Interviewer: The target is a lipocalin-like domain-containing protein from Steroidobacteraceae.

Target sequence: MNKTRAWIIAAAAIVLGACSTTPTQPPAPKGADLTGNWVLTTESQMGAQDAQMTVRQTGSALAGTITGQAGSVDYQGTVNGAAVAFDFTISVQGTDLKLDYTGTVEGDTMKGKAVFGQFGEGTFTAKRQ

Starting minibinder: SLARAFLKAKTPRERRRVFRRWARSNMDRMSGQTYRFVMRALDEGSSDEVLEDMAIYLDHYLA

In silico complex, binder last:
């Protein structure tokens, strides 16, 4: 019982919620502003591959290009709070392979998992330049 | 189309019910991580604007 009394005092200090009473700048809606240029590093059993990733964010929608050694592809994605998802398709020996990325953003870094169709999975990190 | 069905629903509660039913019905067409991303957004009470953008993305994802 006694521990909850200290918590109430901390909650009152939190009610100083000046953040909720600062009307001059609404923060971005849910999600980070990811617009910019990024380097996307994808790691798999076959090693690390870097690509240039442009990001345009409109609301919760993400779009742009991913440019690697084999050329450029367009992608689409979405962001919700810190959570991100995006995908794009590449051609491997005449067969389409969907690459499916999901992860989290913190500051100038995104990180998470990548699924390479039915051929396996890996991880990714993206850094804003 | 999920985005069309989402916008056709008249209340926020119905929109989320439509979205959740769609997600369960299409779970086998997503990676497990993408399905969890979708269900988390619904469970956390994301806004209609966020869910609409997500619905548009998912229509693309399954196209």
């Amino acid at each position: 019982m006694n521990k909850t009394r200290a918590w109430i005092i901390a909650a009152a200090a939190i009610v100083l919620g000046a953040c909720s009473t600062t009307p001059t700048q609404p923060p971005a809606p849910k999600g980070a502003d990811l617009t910019g240029n990024w380097v996307l590093t994808t790691e798999s059993q076959m090693g690390a591959q870097d690509a240039q990733m442009t990001v345009r964010q409109t609301g919760s929608a993400l779009a742009g290009t991913i440019t690697g050694q084999a050329g450029s592809v367009d992608y689409q994605g979405t962001v919700n709070g810190a959570a991100v998802a995006f995908d794009f398709t590449i051609s491997v020996q005449g067969t389409d392979l969907k690459l499916d990325y999901t992860g989290t953003v913190e500051g100038d870094t995104m990180k998470g998992k990548a699924v390479f169709g039915q051929f396996g999975e890996g991880t990714f990190t993206a850094k804003r330049q | 189309s999920l985005a069309r069905a989402f916008l056709k629903a008249k209340t926020p509660r119905e929109r989320r019910r439509v979205f959740r039913r769609w997600a369960r019905s299409n779970m086998d067409r997503m990676s497990g991580q993408t399905y969890r991303f979708v269900m988390r957004a619904l469970d956390e009470g994301s806004s209609d604007e966020v869910l609409e953008d997500m619905a548009i993305y998912l229509d693309h994802y399954l196209a």

None of these binders has been made or tested; all structures and binding effects are predictions.

What does Val50Glu do in the binder's helix 4?

Designer: Computed binding goes up, and this candidate becomes the reference. Val50 rests against target Asn80, whereas Glu50 only grazes it and target Lys30, Ser60 and Gly81. Binder Met54 now meets Asn80, but the contacts don't clearly explain the gain.

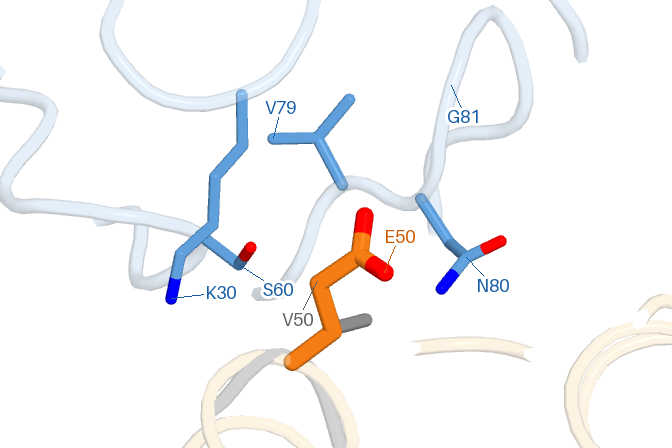
Val50Glu near target Lys30, Ser60 and Asn80, with the old side chain gray, the new one orange and target residues blue. Here and below, any dashes link polar atoms that lie close in one sampled model; some don't hold up in repeat predictions, and the text doesn't count them.

Interviewer: With Glu50 in place, what about His60Leu in the same helix?

Designer: It is predicted to impair binding severely. His60 lies against target Gln76, and with leucine no reliable bound arrangement emerges. That glutamine may need a polar partner.

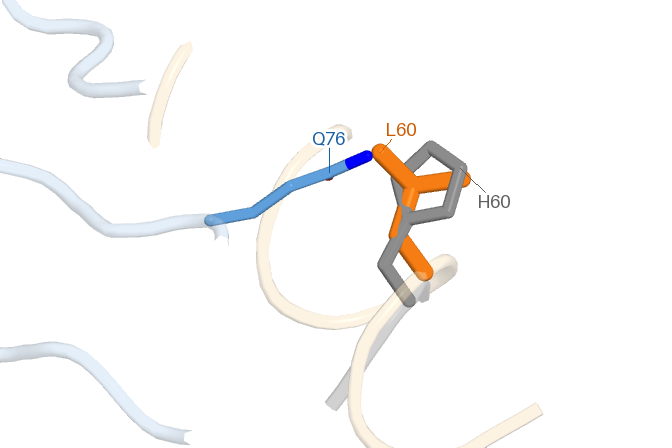
His60Leu overlaid on the reference pose, beside target Gln76.

Interviewer: And Thr34Met, in helix 3?

Designer: It outperforms the reference by a wide margin in silico and is carried forward. Threonine's hydrogen bond to target Asp100 gives way to methionine packing against target Ala85, which binder Tyr57 stops touching. A flexible, nonpolar side chain probably suits this small hydrophobic spot on the strand.

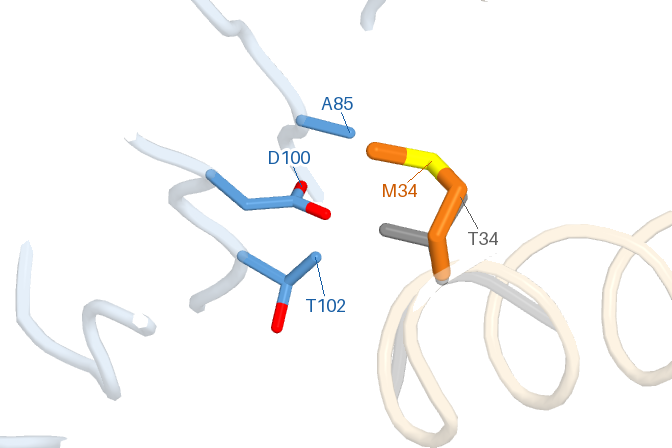
Thr34Met with target Ala85, Asp100 and Thr102.

Interviewer: How do Arg36Lys and Ala41Ile fare together in that helix?

Designer: Computed binding drops sharply. Arg36 sits near the like-charged target Lys113, while Lys36 has no lasting contact. Ile41 presses on target Asn80, which alanine only brushes. Binder Met34 gains target Thr102, but Met54 leaves Asn80 and His60 loses a hydrogen bond to target Gln76. Crowding by isoleucine is possible, though neither mutation is isolated.

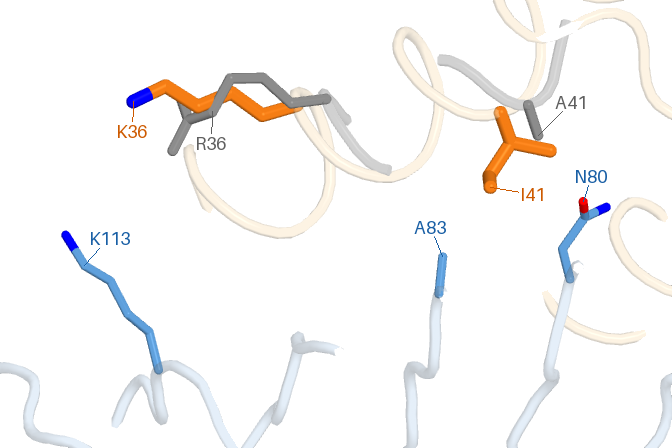
Arg36Lys and Ala41Ile with target Asn80, Ala83 and Lys113.

Interviewer: What about Gln33Phe with Ala41Thr, also in helix 3?

Designer: The pair underperforms in silico. Gln33 hydrogen-bonds to target Thr102 and the backbone of target Asp100 and Lys113. Phenylalanine covers much the same surface and reaches target Glu121, but cannot form those bonds. Thr41 meets target Asn80 as binder Met54 leaves it. The lost bonds may outweigh added packing by binder Ser31 and Met34, though either mutation could be responsible.

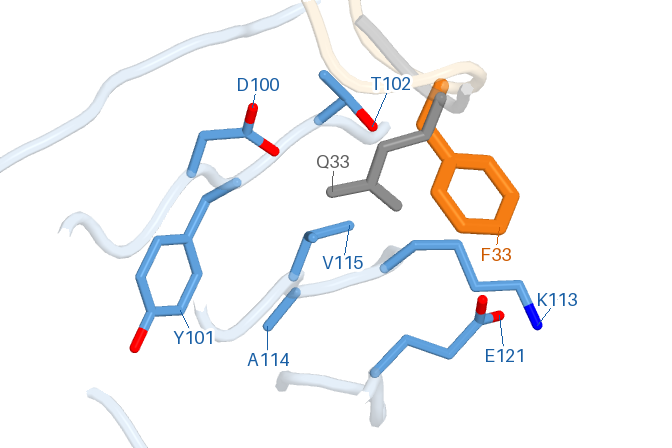
Gln33Phe with target Asp100, Thr102, Lys113, Val115 and Glu121.

Interviewer: What happens with Tyr61His, in helix 4?

Designer: Computed binding falls steeply, and no convincing complex forms. Tyr61 lies against target Asp87, Lys98 and Asp100, hydrogen-bonding to Asp100 and, through its own backbone, to Lys98. Histidine is probably too short to span that charged patch.

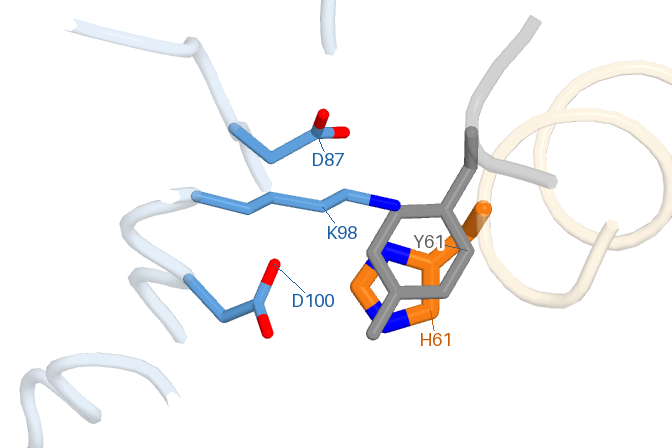
Tyr61His with target Asp87, Lys98 and Asp100.

Interviewer: And Ser46Ala, in the loop before helix 4?

Designer: Predicted binding is essentially unchanged, so the reference keeps serine. Its hydrogen bond to target Asn80 goes, and alanine hardly reaches that residue. Binder Met54 also leaves Asn80, but Ala41 packs there and Glu50 hydrogen-bonds to it, perhaps compensating.

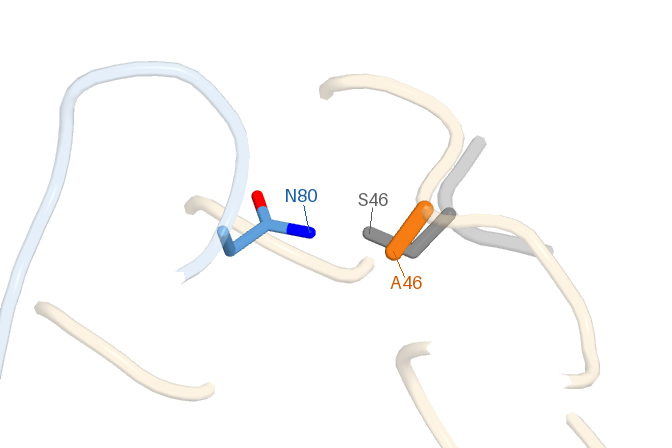
Ser46Ala beside target Asn80.

Interviewer: What does Ser25Arg do in helix 2?

Designer: It performs about level with the reference in silico and isn't kept. Neither side chain has a persistent target contact, which probably explains the indifference.

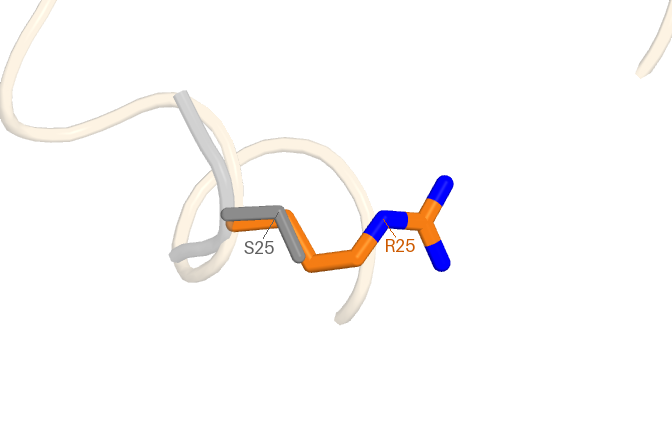
Ser25Arg, with no target residue close enough to draw.

Interviewer: Back in helix 4, how about Glu50Tyr?

Designer: It is predicted to impair binding greatly. Glutamate only skims the target, while tyrosine packs against target Ser60, Val79 and Asn80, and binder Met54 loses Asn80. The ring may be too bulky here, so more contact need not mean a better fit.

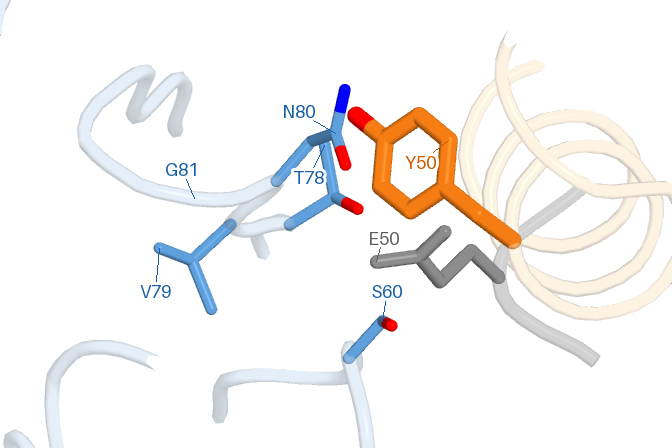
Glu50Tyr with target Ser60, Val79 and Asn80.

Interviewer: Suppose Ser46Ala is combined with Glu50Val?

Designer: That candidate outperforms the reference in silico and replaces it. Valine again rests on target Asn80, while the binder gives up Ser46's hydrogen bond and Met54's contact there. Ser46Ala alone is neutral, and glutamate beats valine in the starting binder, so the preference at position 50 seems to depend on the other residues present.

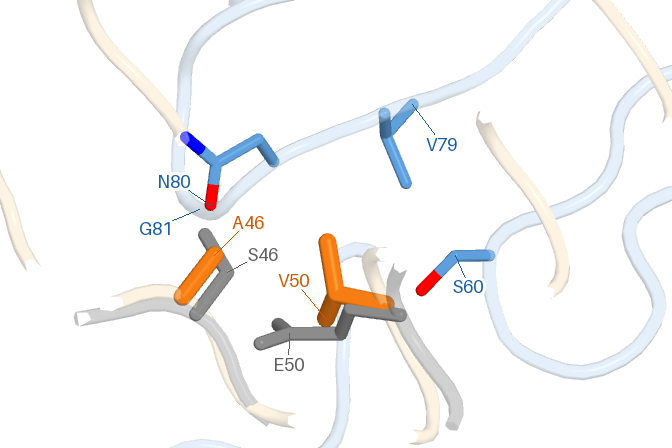
Ser46Ala and Glu50Val with target Ser60, Val79, Asn80 and Gly81.

Interviewer: From that reference, what does Met34Tyr do?

Designer: Computed binding goes down a long way. Tyrosine keeps methionine's contact with target Ala85, adds target Asp100 and Thr102, and hydrogen-bonds to the backbone of target Phe86. Those additions don't explain the loss, though a rigid ring may fit less easily than methionine.

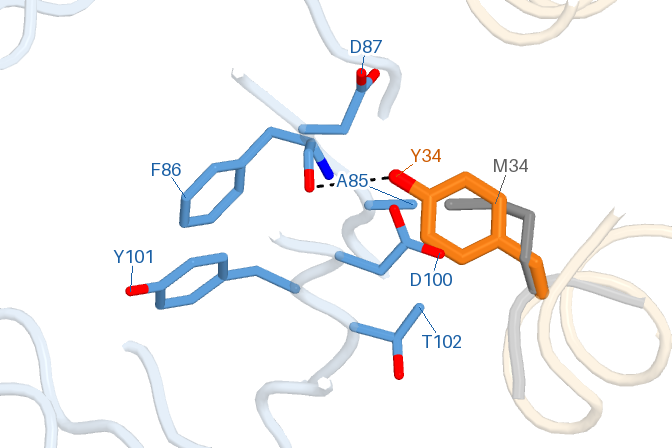
Met34Tyr with target Ala85, Phe86, Asp100 and Thr102.

Interviewer: And Met34Ala together with Tyr61Glu?

Designer: This candidate badly underperforms in silico, with no dependable placement on the target. Alanine probably cannot reach target Ala85 as methionine does, and glutamate would put a negative charge where tyrosine meets target Asp87 and Asp100. Their effects can't be separated here.

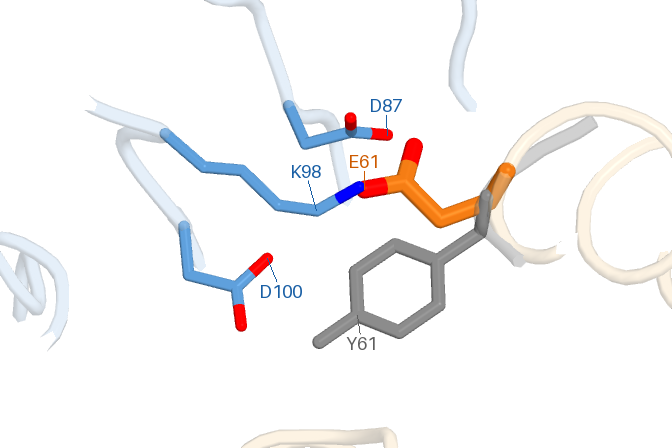
Tyr61Glu overlaid on the reference pose, with target Asp87, Lys98 and Asp100.

Interviewer: What about Phe37His in helix 3, paired with Tyr61Val?

Designer: Together they are predicted to impair binding heavily. In the reference, Phe37 covers target Thr78, Ala83, Val84 and Ala85. The candidate sits differently, with His37 on target Gln45 and Met46, and Val61 on target Gln49. Replacing both large aromatics plausibly undermines the original site.

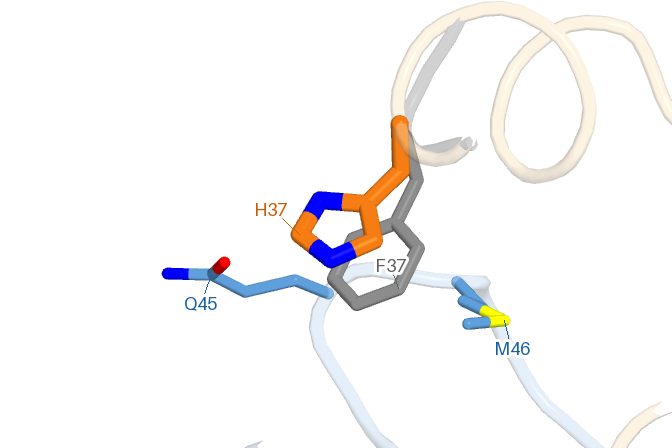
Phe37His with the reference binder overlaid on the candidate's pose, near target Gln45 and Met46.

Interviewer: How does Asp53Gln fare in helix 4?

Designer: There is a large fall in computed binding. Asp53 nestles against Ser60 in a target loop and hydrogen-bonds to its backbone. With glutamine the binder shifts, and that residue meets target Leu97 and Phe119 and bonds to the backbone of target Gln118. The Ser60 loop may favor a short hydrogen-bond acceptor.

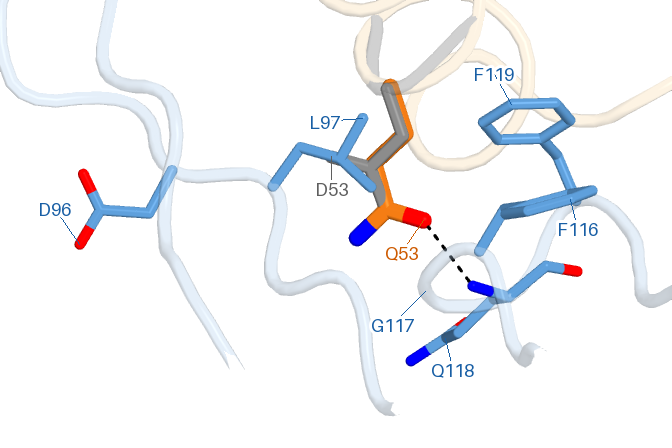
Asp53Gln with the reference binder overlaid on the candidate's pose, near target Leu97, Gln118 and Phe119.

Interviewer: And Tyr57Val, a helical turn along?

Designer: It underperforms severely in silico, leaving the binder's position uncertain. Tyr57 stretches across target Gln76, Gly77, Thr78, Phe86 and Asp87, hydrogen-bonding to the aspartate. Valine lacks the hydroxyl and is probably too small to bridge those strands.

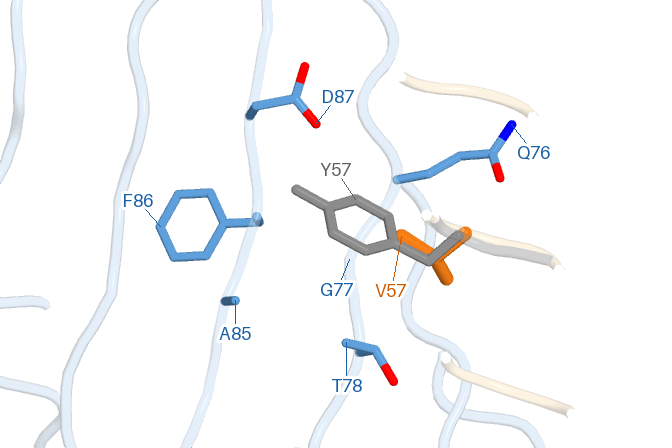
Tyr57Val overlaid on the reference pose, with target Gln76, Gly77, Thr78, Phe86 and Asp87.

Interviewer: What does Phe37Trp do?

Designer: Computed binding plunges, and no trustworthy complex emerges. Phenylalanine fits over the small side chains around target Ala83 and Ala85. Tryptophan is also aromatic, but its larger ring system may hold the helix away from that surface.

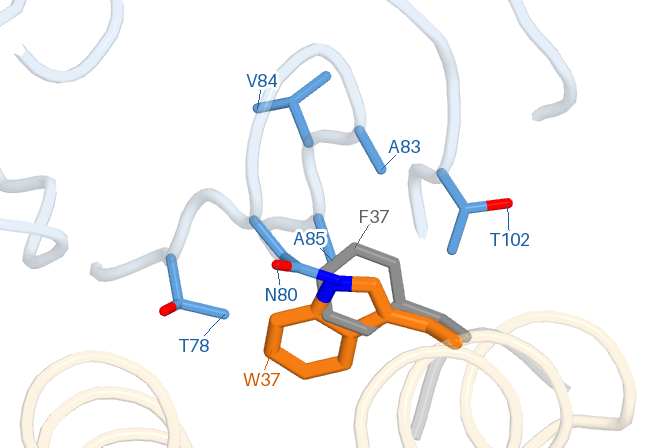
Phe37Trp overlaid on the reference pose, with target Thr78, Ala83, Val84 and Ala85.

Interviewer: And Phe37Asp with His60Arg?

Designer: The pair is predicted to impair binding drastically, again without a well-defined complex. Aspartate would put a charge on phenylalanine's largely nonpolar patch, and arginine may not reproduce histidine's packing and hydrogen bond with target Gln76. Either could account for the loss.

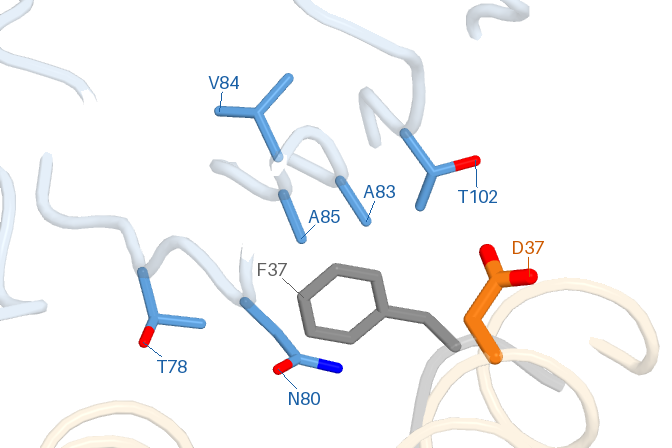
Phe37Asp overlaid on the reference pose, with target Thr78, Ala83, Val84 and Ala85.

Interviewer: Which candidate comes out best overall?

Designer: The one carrying Thr34Met and Ser46Ala, with position 50 back at valine. It far outperforms the starting binder in silico, and its interface is predicted with confidence.

Final sequence: SLARAFLKAKTPRERRRVFRRWARSNMDRMSGQMYRFVMRALDEGASDEVLEDMAIYLDHYLA

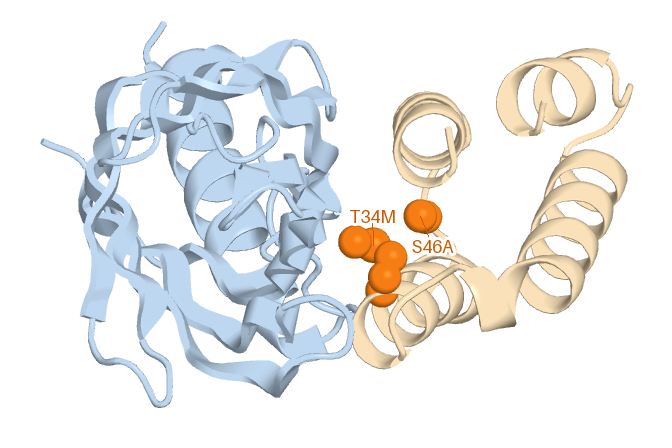
The final complex, with the target pale blue, the binder pale orange, and the side chains from Thr34Met and Ser46Ala as orange spheres.

Interviewer: So what does this target want from a binder?

Designer: The predictions favor helices 3 and 4 lying across the target's strands, with a nonpolar center and polar contacts around it. In the center, they favor flexible methionine at binder position 34 and phenylalanine at 37, both against target Ala85.

Around that, they favor tyrosines at 57 and 61, whose rings pack while they hydrogen-bond to target Asp87 and Asp100. A short aspartate at 53 suits the target's Ser60 loop, and histidine at 60 suits target Gln76. Glutamine at 33 probably helps through its bonds to the target backbone, though that evidence comes from a paired mutation.

Binder positions 25 and 46 look more tolerant, and 50 takes valine or glutamate depending on context. The predictions argue against bulkier rings at 34, 37 or 50, shortening either tyrosine, or swapping out the polar partners at 53 and 60.